Researcher: How does an antibody grip a surface of strands and loops where aromatic rings lie among asparagines, lysines and exposed backbone? That is the problem posed by this site on a DUF1510 domain-containing protein from Bacillus.

The target sequence is: MVKTNGNENKEEEKTVSQEKDLQTNPSWKPIGTEQGAKPEMKFKEGTIDWSEMKKAISYAVDVPESQLIFDFIGNNGNNKAYGNVRDKQNNKKYKVNIDWVENQGWKPASVQVVK

The starting antibody Fv is: VH: QVQLVQSGAEVKKPGSSVKVSCKASGGNFSDYGFGWVRQAPGQGLEWVGSVRAYDDYTNYARKFQGRVTITADKSSNIAYMELTSLRFEDTAVYYCARLDNVEDEDGQTYSGHLLDVWGQGTTVTVSS VL: QSALTQPPSASGSPGQSVTISCTGTYNDDELMKNVSWYQQHAGKVPKLMIFEASKRPSGVPDRFSGSKSGNTASLTVSGLQAEDEADYYCSSYDVYAFGKVFGGGTKLTVL

Folding the sequences together gives this model.
Amino acid sequence: MVKTNGNENKEEEKTVSQEKDLQTNPSWKPIGTEQGAKPEMKFKEGTIDWSEMKKAISYAVDVPESQLIFDFIGNNGNNKAYGNVRDKQNNKKYKVNIDWVENQGWKPASVQVVK
Amino acid sequence: QVQLVQSGAEVKKPGSSVKVSCKASGGNFSDYGFGWVRQAPGQGLEWVGSVRAYDDYTNYARKFQGRVTITADKSSNIAYMELTSLRFEDTAVYYCARLDNVEDEDGQTYSGHLLDVWGQGTTVTVSS
Amino acid sequence: QSALTQPPSASGSPGQSVTISCTGTYNDDELMKNVSWYQQHAGKVPKLMIFEASKRPSGVPDRFSGSKSGNTASLTVSGLQAEDEADYYCSSYDVYAFGKVFGGGTKLTVL
């Protein structure tokens, strides 16, 4: 069956600074996955879930993983997760939401700069 | 078995500093974070902050920013909390606790911010 | 001021069920999904009872259960026993404060 998800194509305009530095990006794509249809939602260092969540968060903020401090990655329900991360170089803080796309991995949903 | 043993009670004057130690035994000290929670007499639990022993990154509650320093000494397996410019309202029991991932009966793991092992507490009294 | 609000007290008789609430001061889905509950007997250190709103660590009796609905997380103690008399604290990670927060605590009395 063709994976047609028309809802993915409801691109929001970039909402930069309209409400508290929240950003979305219609060009974001799922990062791919070594898992199957669903993630296992393991929030433990060393798991494939953890590795893939870090990759998606890094992609969302456009900052290499090695330059980020991952202060928290947590469950956001229904194959959703979020992270609080800091950029080591400028101490900029982010809240990042990521959503799972079946068989395709985590896709950034939003990035918010946290004061 | 991980155990956290804290330093003894302290009586301090306003304006001074206190440094509380938290010695971890058992487990692998460098794999964990260590949090500090205080409880004033008759009051509830209050987050002070934490350090991650594996990368030395800290988190300080805004109320304590600028007055608290939390460190981890991997060579001795001791975490420390130092609080400066002490005030009467800093009188409390100060607990250290390990920040760890916890598994439920089904193996589901929650990351990084659960206080699963607690020290016995250190009473700090600020008195003139 | 804490982002989590609890009633200061709750009570029940042995064998009954008691529910303790923990309400966010703002509506934040992440706040409620990651609630943990701690039990503290008088003069003792706290003990983790519930995490991720509804999950129970190994060794915690199953008469302790957690749930959430909307902007409120709840701890329910069923089959109430005298030993359940303690203070109960909810806690969560506040993504906007970049840190942990505790509710004010609820003193549970077993009548």

Modeller: It has to cover the rings while giving buried polar groups new partners. All structures and binding changes here are computed predictions, not measurements. Numbering is sequential along each chain; HC and LC mark the antibody's heavy and light chains, and unmarked residues are the target's. Each mutant is compared with the working design, the best so far.

Researcher: What comes of LC Val95 to Glu with LC Tyr96 to Gln?

Modeller: The mutant ranks far worse. LC Val95 rests against Tyr82 and Lys95 and hydrogen-bonds through its backbone to Asn84, while LC Tyr96 grazes Gln112 and Val114. The mutant cannot be placed reliably, and neither substitution can be blamed alone.

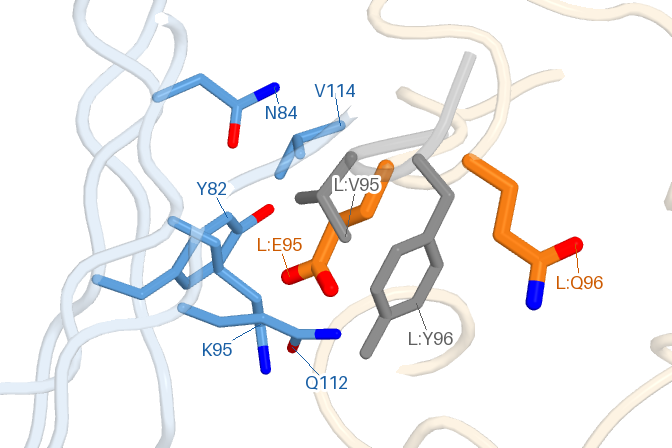
LC Val95 to Glu and LC Tyr96 to Gln, overlaid on the earlier pose near Tyr82, Lys95 and Gln112, with old side chains gray, new ones orange and target residues blue. In every panel, a dashed line is a polar contact in that particular model; only those that persist from model to model count as bonds in the text.

Researcher: And HC Ser111 to Thr?

Modeller: It is predicted to weaken binding greatly. The serine lies against Phe43 and pairs with its backbone. An extra methyl may crowd this spot, though there is no trustworthy pose to confirm that.

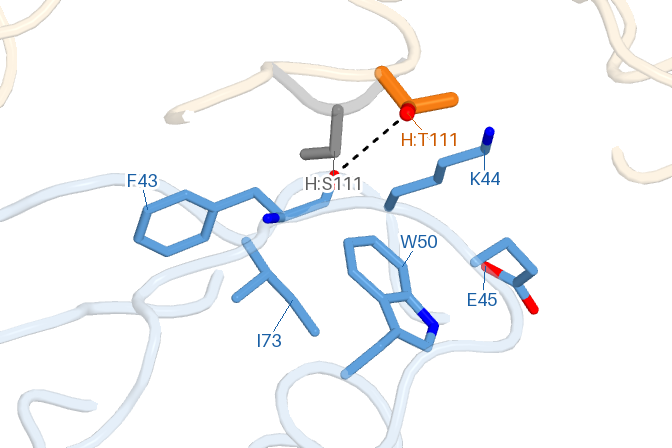
HC Ser111 to Thr, with Phe43, Trp50 and Ile73.

Researcher: What about LC Tyr93 to Lys?

Modeller: That scores far below the working design. The tyrosine contacts Phe72 and hydrogen-bonds to Asn84. The mutant's pose is uncertain, but a flexible, charged chain is probably a poor replacement for the ring.

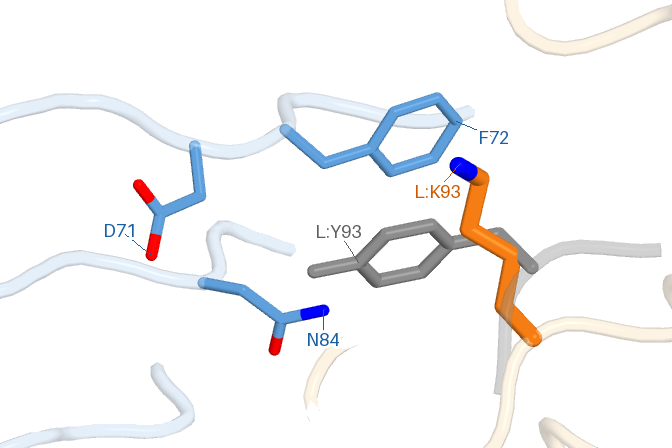
LC Tyr93 to Lys, with Phe72 and Asn84.

Researcher: How does HC Gln108 to Asp fare?

Modeller: The modelled interaction gets weaker. Glutamine brushes Glu40, Met41 and Lys42, whereas the shorter aspartate finds no lasting contact. The backbone bond from HC Ser111 to Phe43 also disappears.

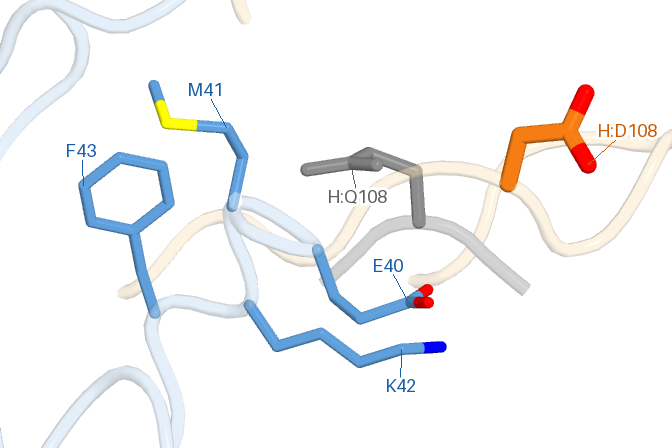
HC Gln108 to Asp, with Glu40, Met41 and Lys42.

Researcher: Suppose HC Thr109 to Asp comes with LC Tyr96 to Ser?

Modeller: Predicted binding falls sharply. The threonine leans on Lys44, and the tyrosine skims Gln112 and Val114. With two substitutions and no dependable pose, the cause stays open.

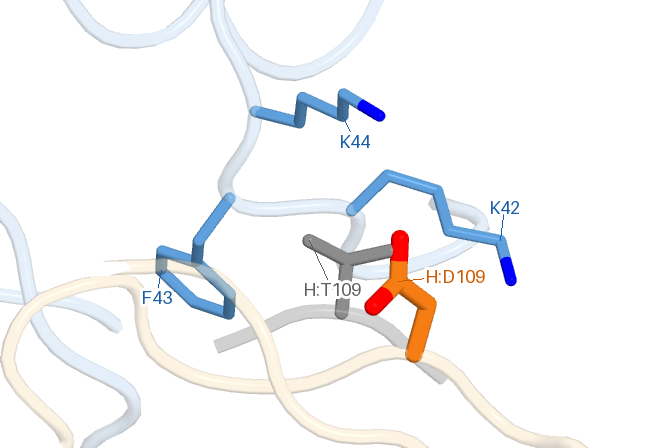
HC Thr109 to Asp, with Lys42, Phe43 and Lys44.

Researcher: What does HC Asn101 to Trp do?

Modeller: It ranks worse. Asparagine only grazes Phe43, Lys44 and Glu45; tryptophan presses against the first two and hydrogen-bonds to the Phe43 backbone. Elsewhere, HC Tyr57 trades Lys88 for Asp71 and HC Ser111 loses its backbone bond, so fitting the bulky ring may cost more than it gains.

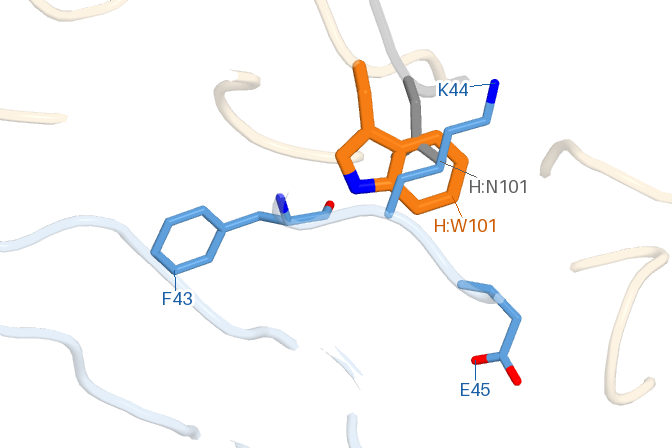
HC Asn101 to Trp, with Phe43, Lys44 and Glu45.

Researcher: And LC Lys33 to Asn?

Modeller: This is predicted to strengthen binding, and it enters the working design. Contact moves from Asn76 and Gly77 to Asn75, suggesting that a short, neutral amide suits this polar strand. The gain comes despite losing the HC Ser111 backbone bond, so that bond is evidently dispensable.

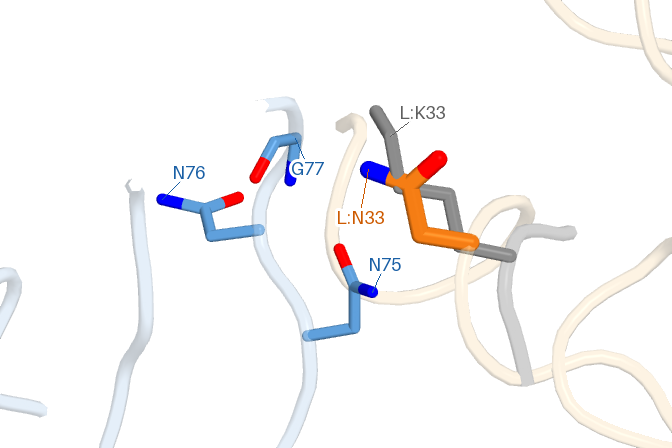
LC Lys33 to Asn, with Asn75, Asn76 and Gly77.

Researcher: What about HC Asn101 to Thr with HC Tyr110 to Pro?

Modeller: The pair scores above the working design, and both are kept. The old residues make only glancing contacts. Now threonine meets Lys44, while proline sits against Lys42 and Lys44 and forms a backbone bond with Phe43. HC Glu103 gains a salt bridge to Lys44, and LC Glu52 reaches Asn75. Proline may stiffen CDR-H3 in a useful shape, but the credit cannot be divided.

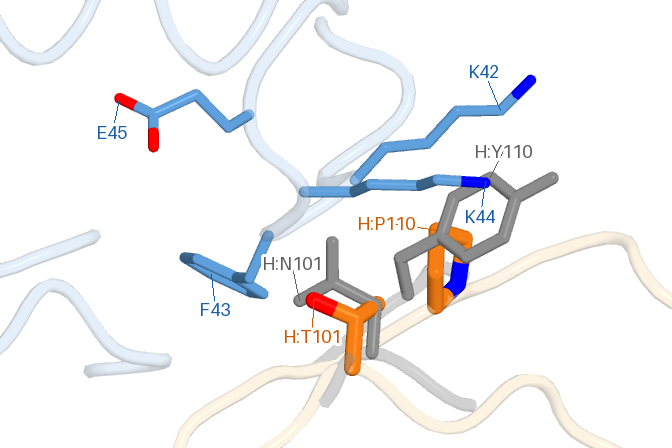
HC Tyr110 to Pro and HC Asn101 to Thr, with Lys42, Phe43 and Lys44.

Researcher: How about LC Asn34 to Asp?

Modeller: The modelled interaction gets much weaker. Asparagine fits against Phe72, Gly74 and Asn75, hydrogen-bonding to the Asn75 backbone. Aspartate hardly engages them, and HC Pro110 loses its bond to Phe43. The likely problem is exchanging a hydrogen-bond donor for a charge that is costly to bury.

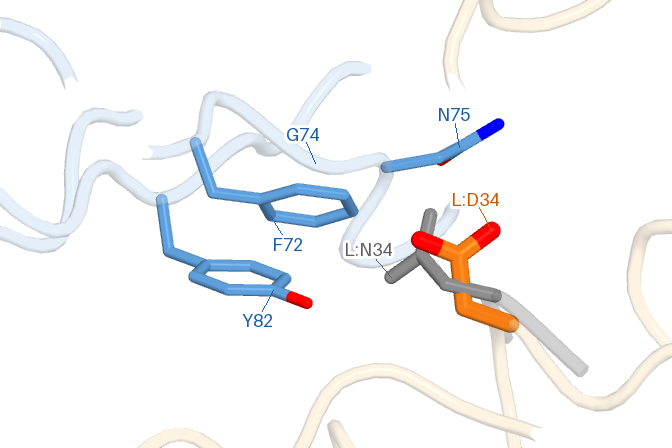
LC Asn34 to Asp, with Phe72, Gly74 and Asn75.

Researcher: And HC Gln108 to Val?

Modeller: It scores below the working design. Glutamine's faint contact with Lys42 goes, and HC Pro110 comes away from Lys42 and Lys44. Branching close to the backbone may reshape the loop.

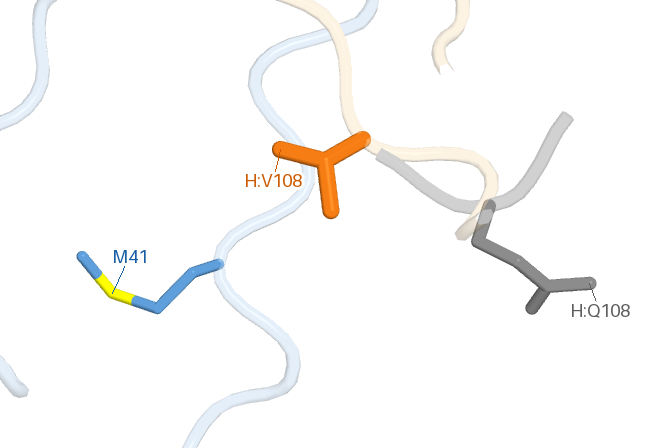
HC Gln108 to Val near Met41, with the old binder overlaid on the new pose.

Researcher: What happens with LC Glu30 to Gln and LC Phe98 to Tyr?

Modeller: Together they are predicted to weaken binding. Glutamine hydrogen-bonds to Asn76, Lys95 and Asn97 but gives up glutamate's salt bridge to Lys95. Phenylalanine nestles in a broad patch including Asp71, Val85, Arg86, Lys93 and Val114; tyrosine retains only Lys93 and bonds to the Lys115 backbone. Lost charge pairing, lost packing or both could be responsible.

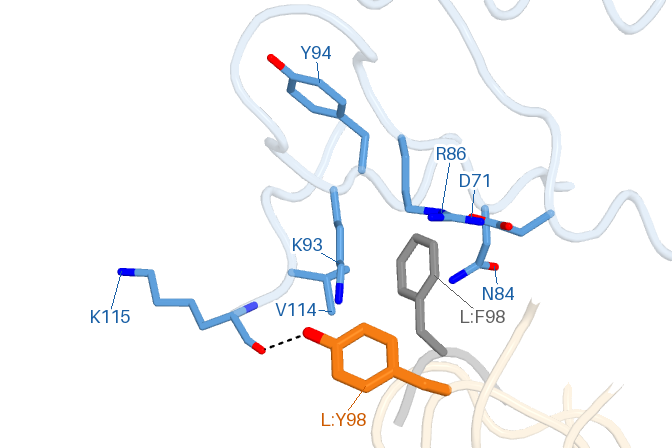
LC Phe98 to Tyr, with Arg86, Lys93, Val114 and Lys115.

Researcher: What about LC Val95 to Ser?

Modeller: It ranks better and is carried forward. Serine gives up valine's contact with Tyr82 but keeps Lys95 and the backbone bond to Asn84. LC Tyr96 now meets Lys95, and HC Arg62 bonds to the Lys115 backbone. A smaller residue may let its neighbours settle closer.

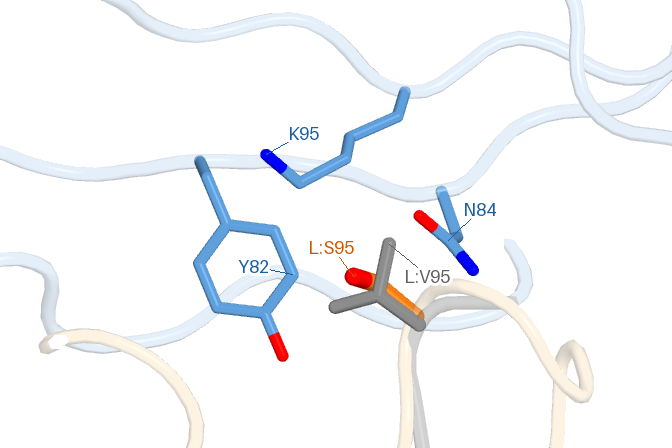
LC Val95 to Ser, with Tyr82, Asn84 and Lys95.

Researcher: How does HC Gln108 to Asp fare in this background?

Modeller: Predicted binding weakens again. The light touch on Lys42 vanishes, and LC Asn34 loses contact with Gly74. These small changes do not fully explain the result.

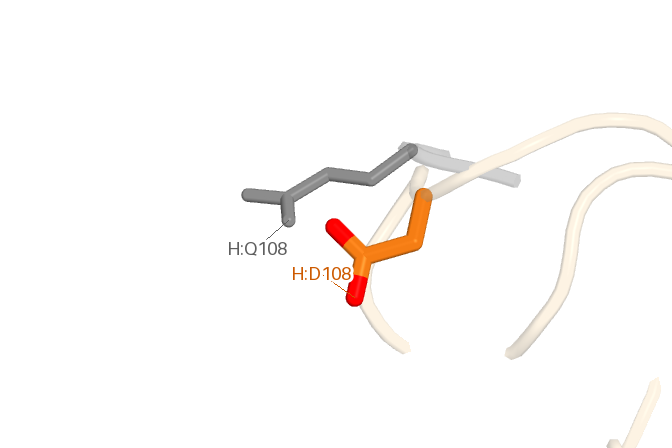
Close-up of HC Gln108 to Asp.

Researcher: And HC Gln108 to Asp combined with HC Gly112 to Ala?

Modeller: That ranks far worse. Aspartate again has no stable partner, and alanine loses glycine's backbone bond to Phe43, merely brushing Phe43 and Phe72. The HC Pro110 backbone bond and HC Glu103 salt bridge also go. Since aspartate alone costs less, alanine appears to add harm, perhaps because the loop needs glycine's backbone freedom.

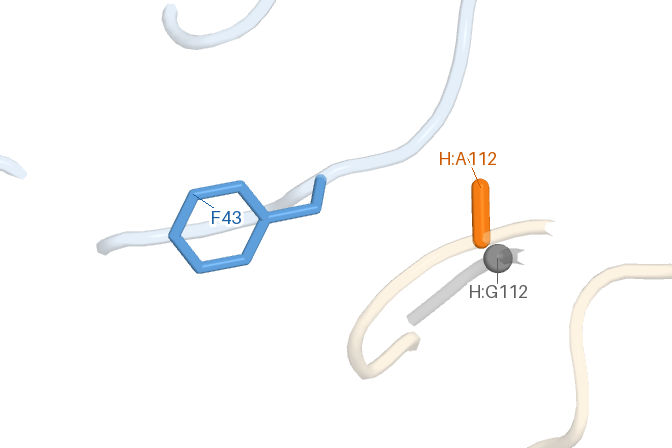
HC Gly112 to Ala, with Phe43.

Researcher: What does LC Asn33 to Arg do?

Modeller: The modelled interaction weakens. Arginine leaves Asn75 for Asn76 and Gly77, where the original lysine sits, and HC Arg62 loses its bond to Lys115. Long, positive side chains seem less suitable here than asparagine.

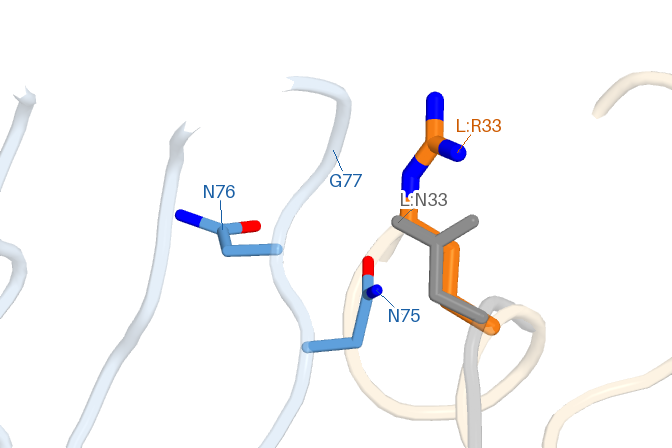
LC Asn33 to Arg, with Asn75, Asn76 and Gly77.

Researcher: And HC Ser111 to Gly?

Modeller: It scores below the working design. Either residue only skims Phe43, but with glycine, HC Pro110 and HC Gly112 lose their backbone bonds to it, and HC Glu103 loses its salt bridge. Serine probably holds a loop shape that glycine loosens and threonine crowds.

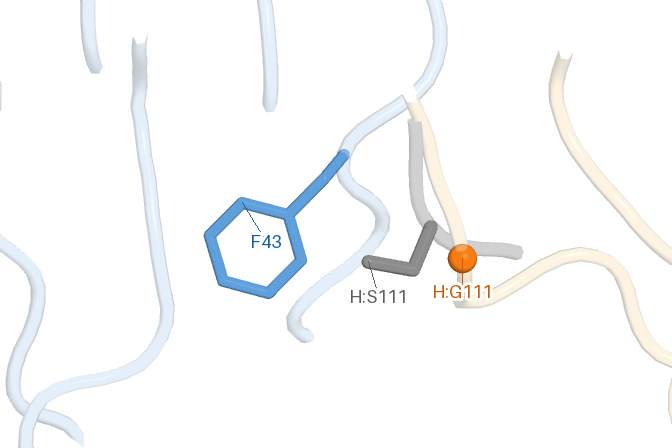
HC Ser111 to Gly, with Phe43.

Researcher: How about LC Tyr93 to Leu?

Modeller: It is predicted to weaken binding greatly. Leucine keeps Phe72 but exchanges Asn84 for Tyr82, and heavy-chain bonds to Phe43, Lys44 and Lys115 are lost. Taken with the lysine mutant, this suggests that tyrosine's flat shape and reach matter beyond simple hydrophobicity.

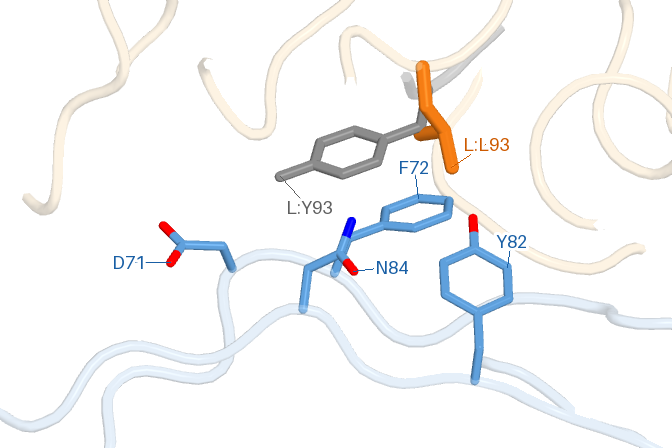
LC Tyr93 to Leu, with Phe72, Tyr82 and Asn84.

Researcher: Which design ranks best overall?

Modeller: The one carrying LC Lys33 to Asn, HC Asn101 to Thr, HC Tyr110 to Pro and LC Val95 to Ser. It ranks far better than the start, with a confidently predicted interface.

Its sequence is: VH: QVQLVQSGAEVKKPGSSVKVSCKASGGNFSDYGFGWVRQAPGQGLEWVGSVRAYDDYTNYARKFQGRVTITADKSSNIAYMELTSLRFEDTAVYYCARLDTVEDEDGQTPSGHLLDVWGQGTTVTVSS VL: QSALTQPPSASGSPGQSVTISCTGTYNDDELMNNVSWYQQHAGKVPKLMIFEASKRPSGVPDRFSGSKSGNTASLTVSGLQAEDEADYYCSSYDSYAFGKVFGGGTKLTVL

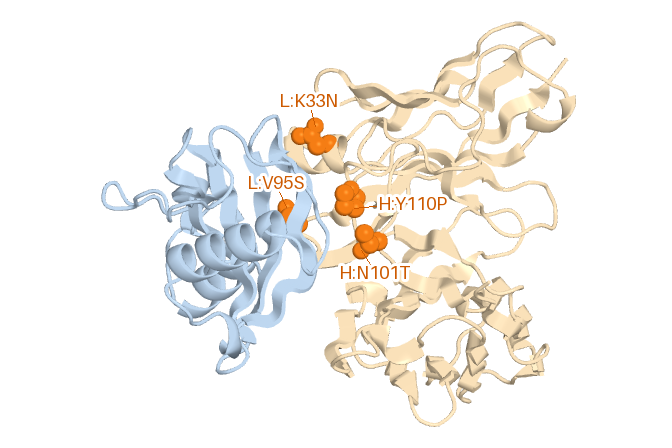
The whole final complex, with the target pale blue, the binder pale orange and substituted side chains as orange spheres.

Researcher: So what does this target want from a binder?

Modeller: The predictions favor a CDR-H3 that pairs with the Phe43 backbone through HC Pro110 and HC Gly112, with HC Ser111 between them and HC Thr101 and HC Glu103 engaging Lys44. Along the strands, they favor rings at LC Tyr93 and LC Phe98, neutral amides at LC Asn33 and LC Asn34 beside Asn75, and small LC Ser95 and acidic LC Glu30 beside Lys95. HC Arg52, HC Tyr57, HC Thr58 and HC His113 also carry contacts, though no mutant tests them.

They disfavor charged replacements at LC positions 33, 34 and 93, tryptophan at HC position 101, and aspartate or valine in place of HC Gln108. Even residues that scarcely meet the target deserve care, because they may position the backbone that does.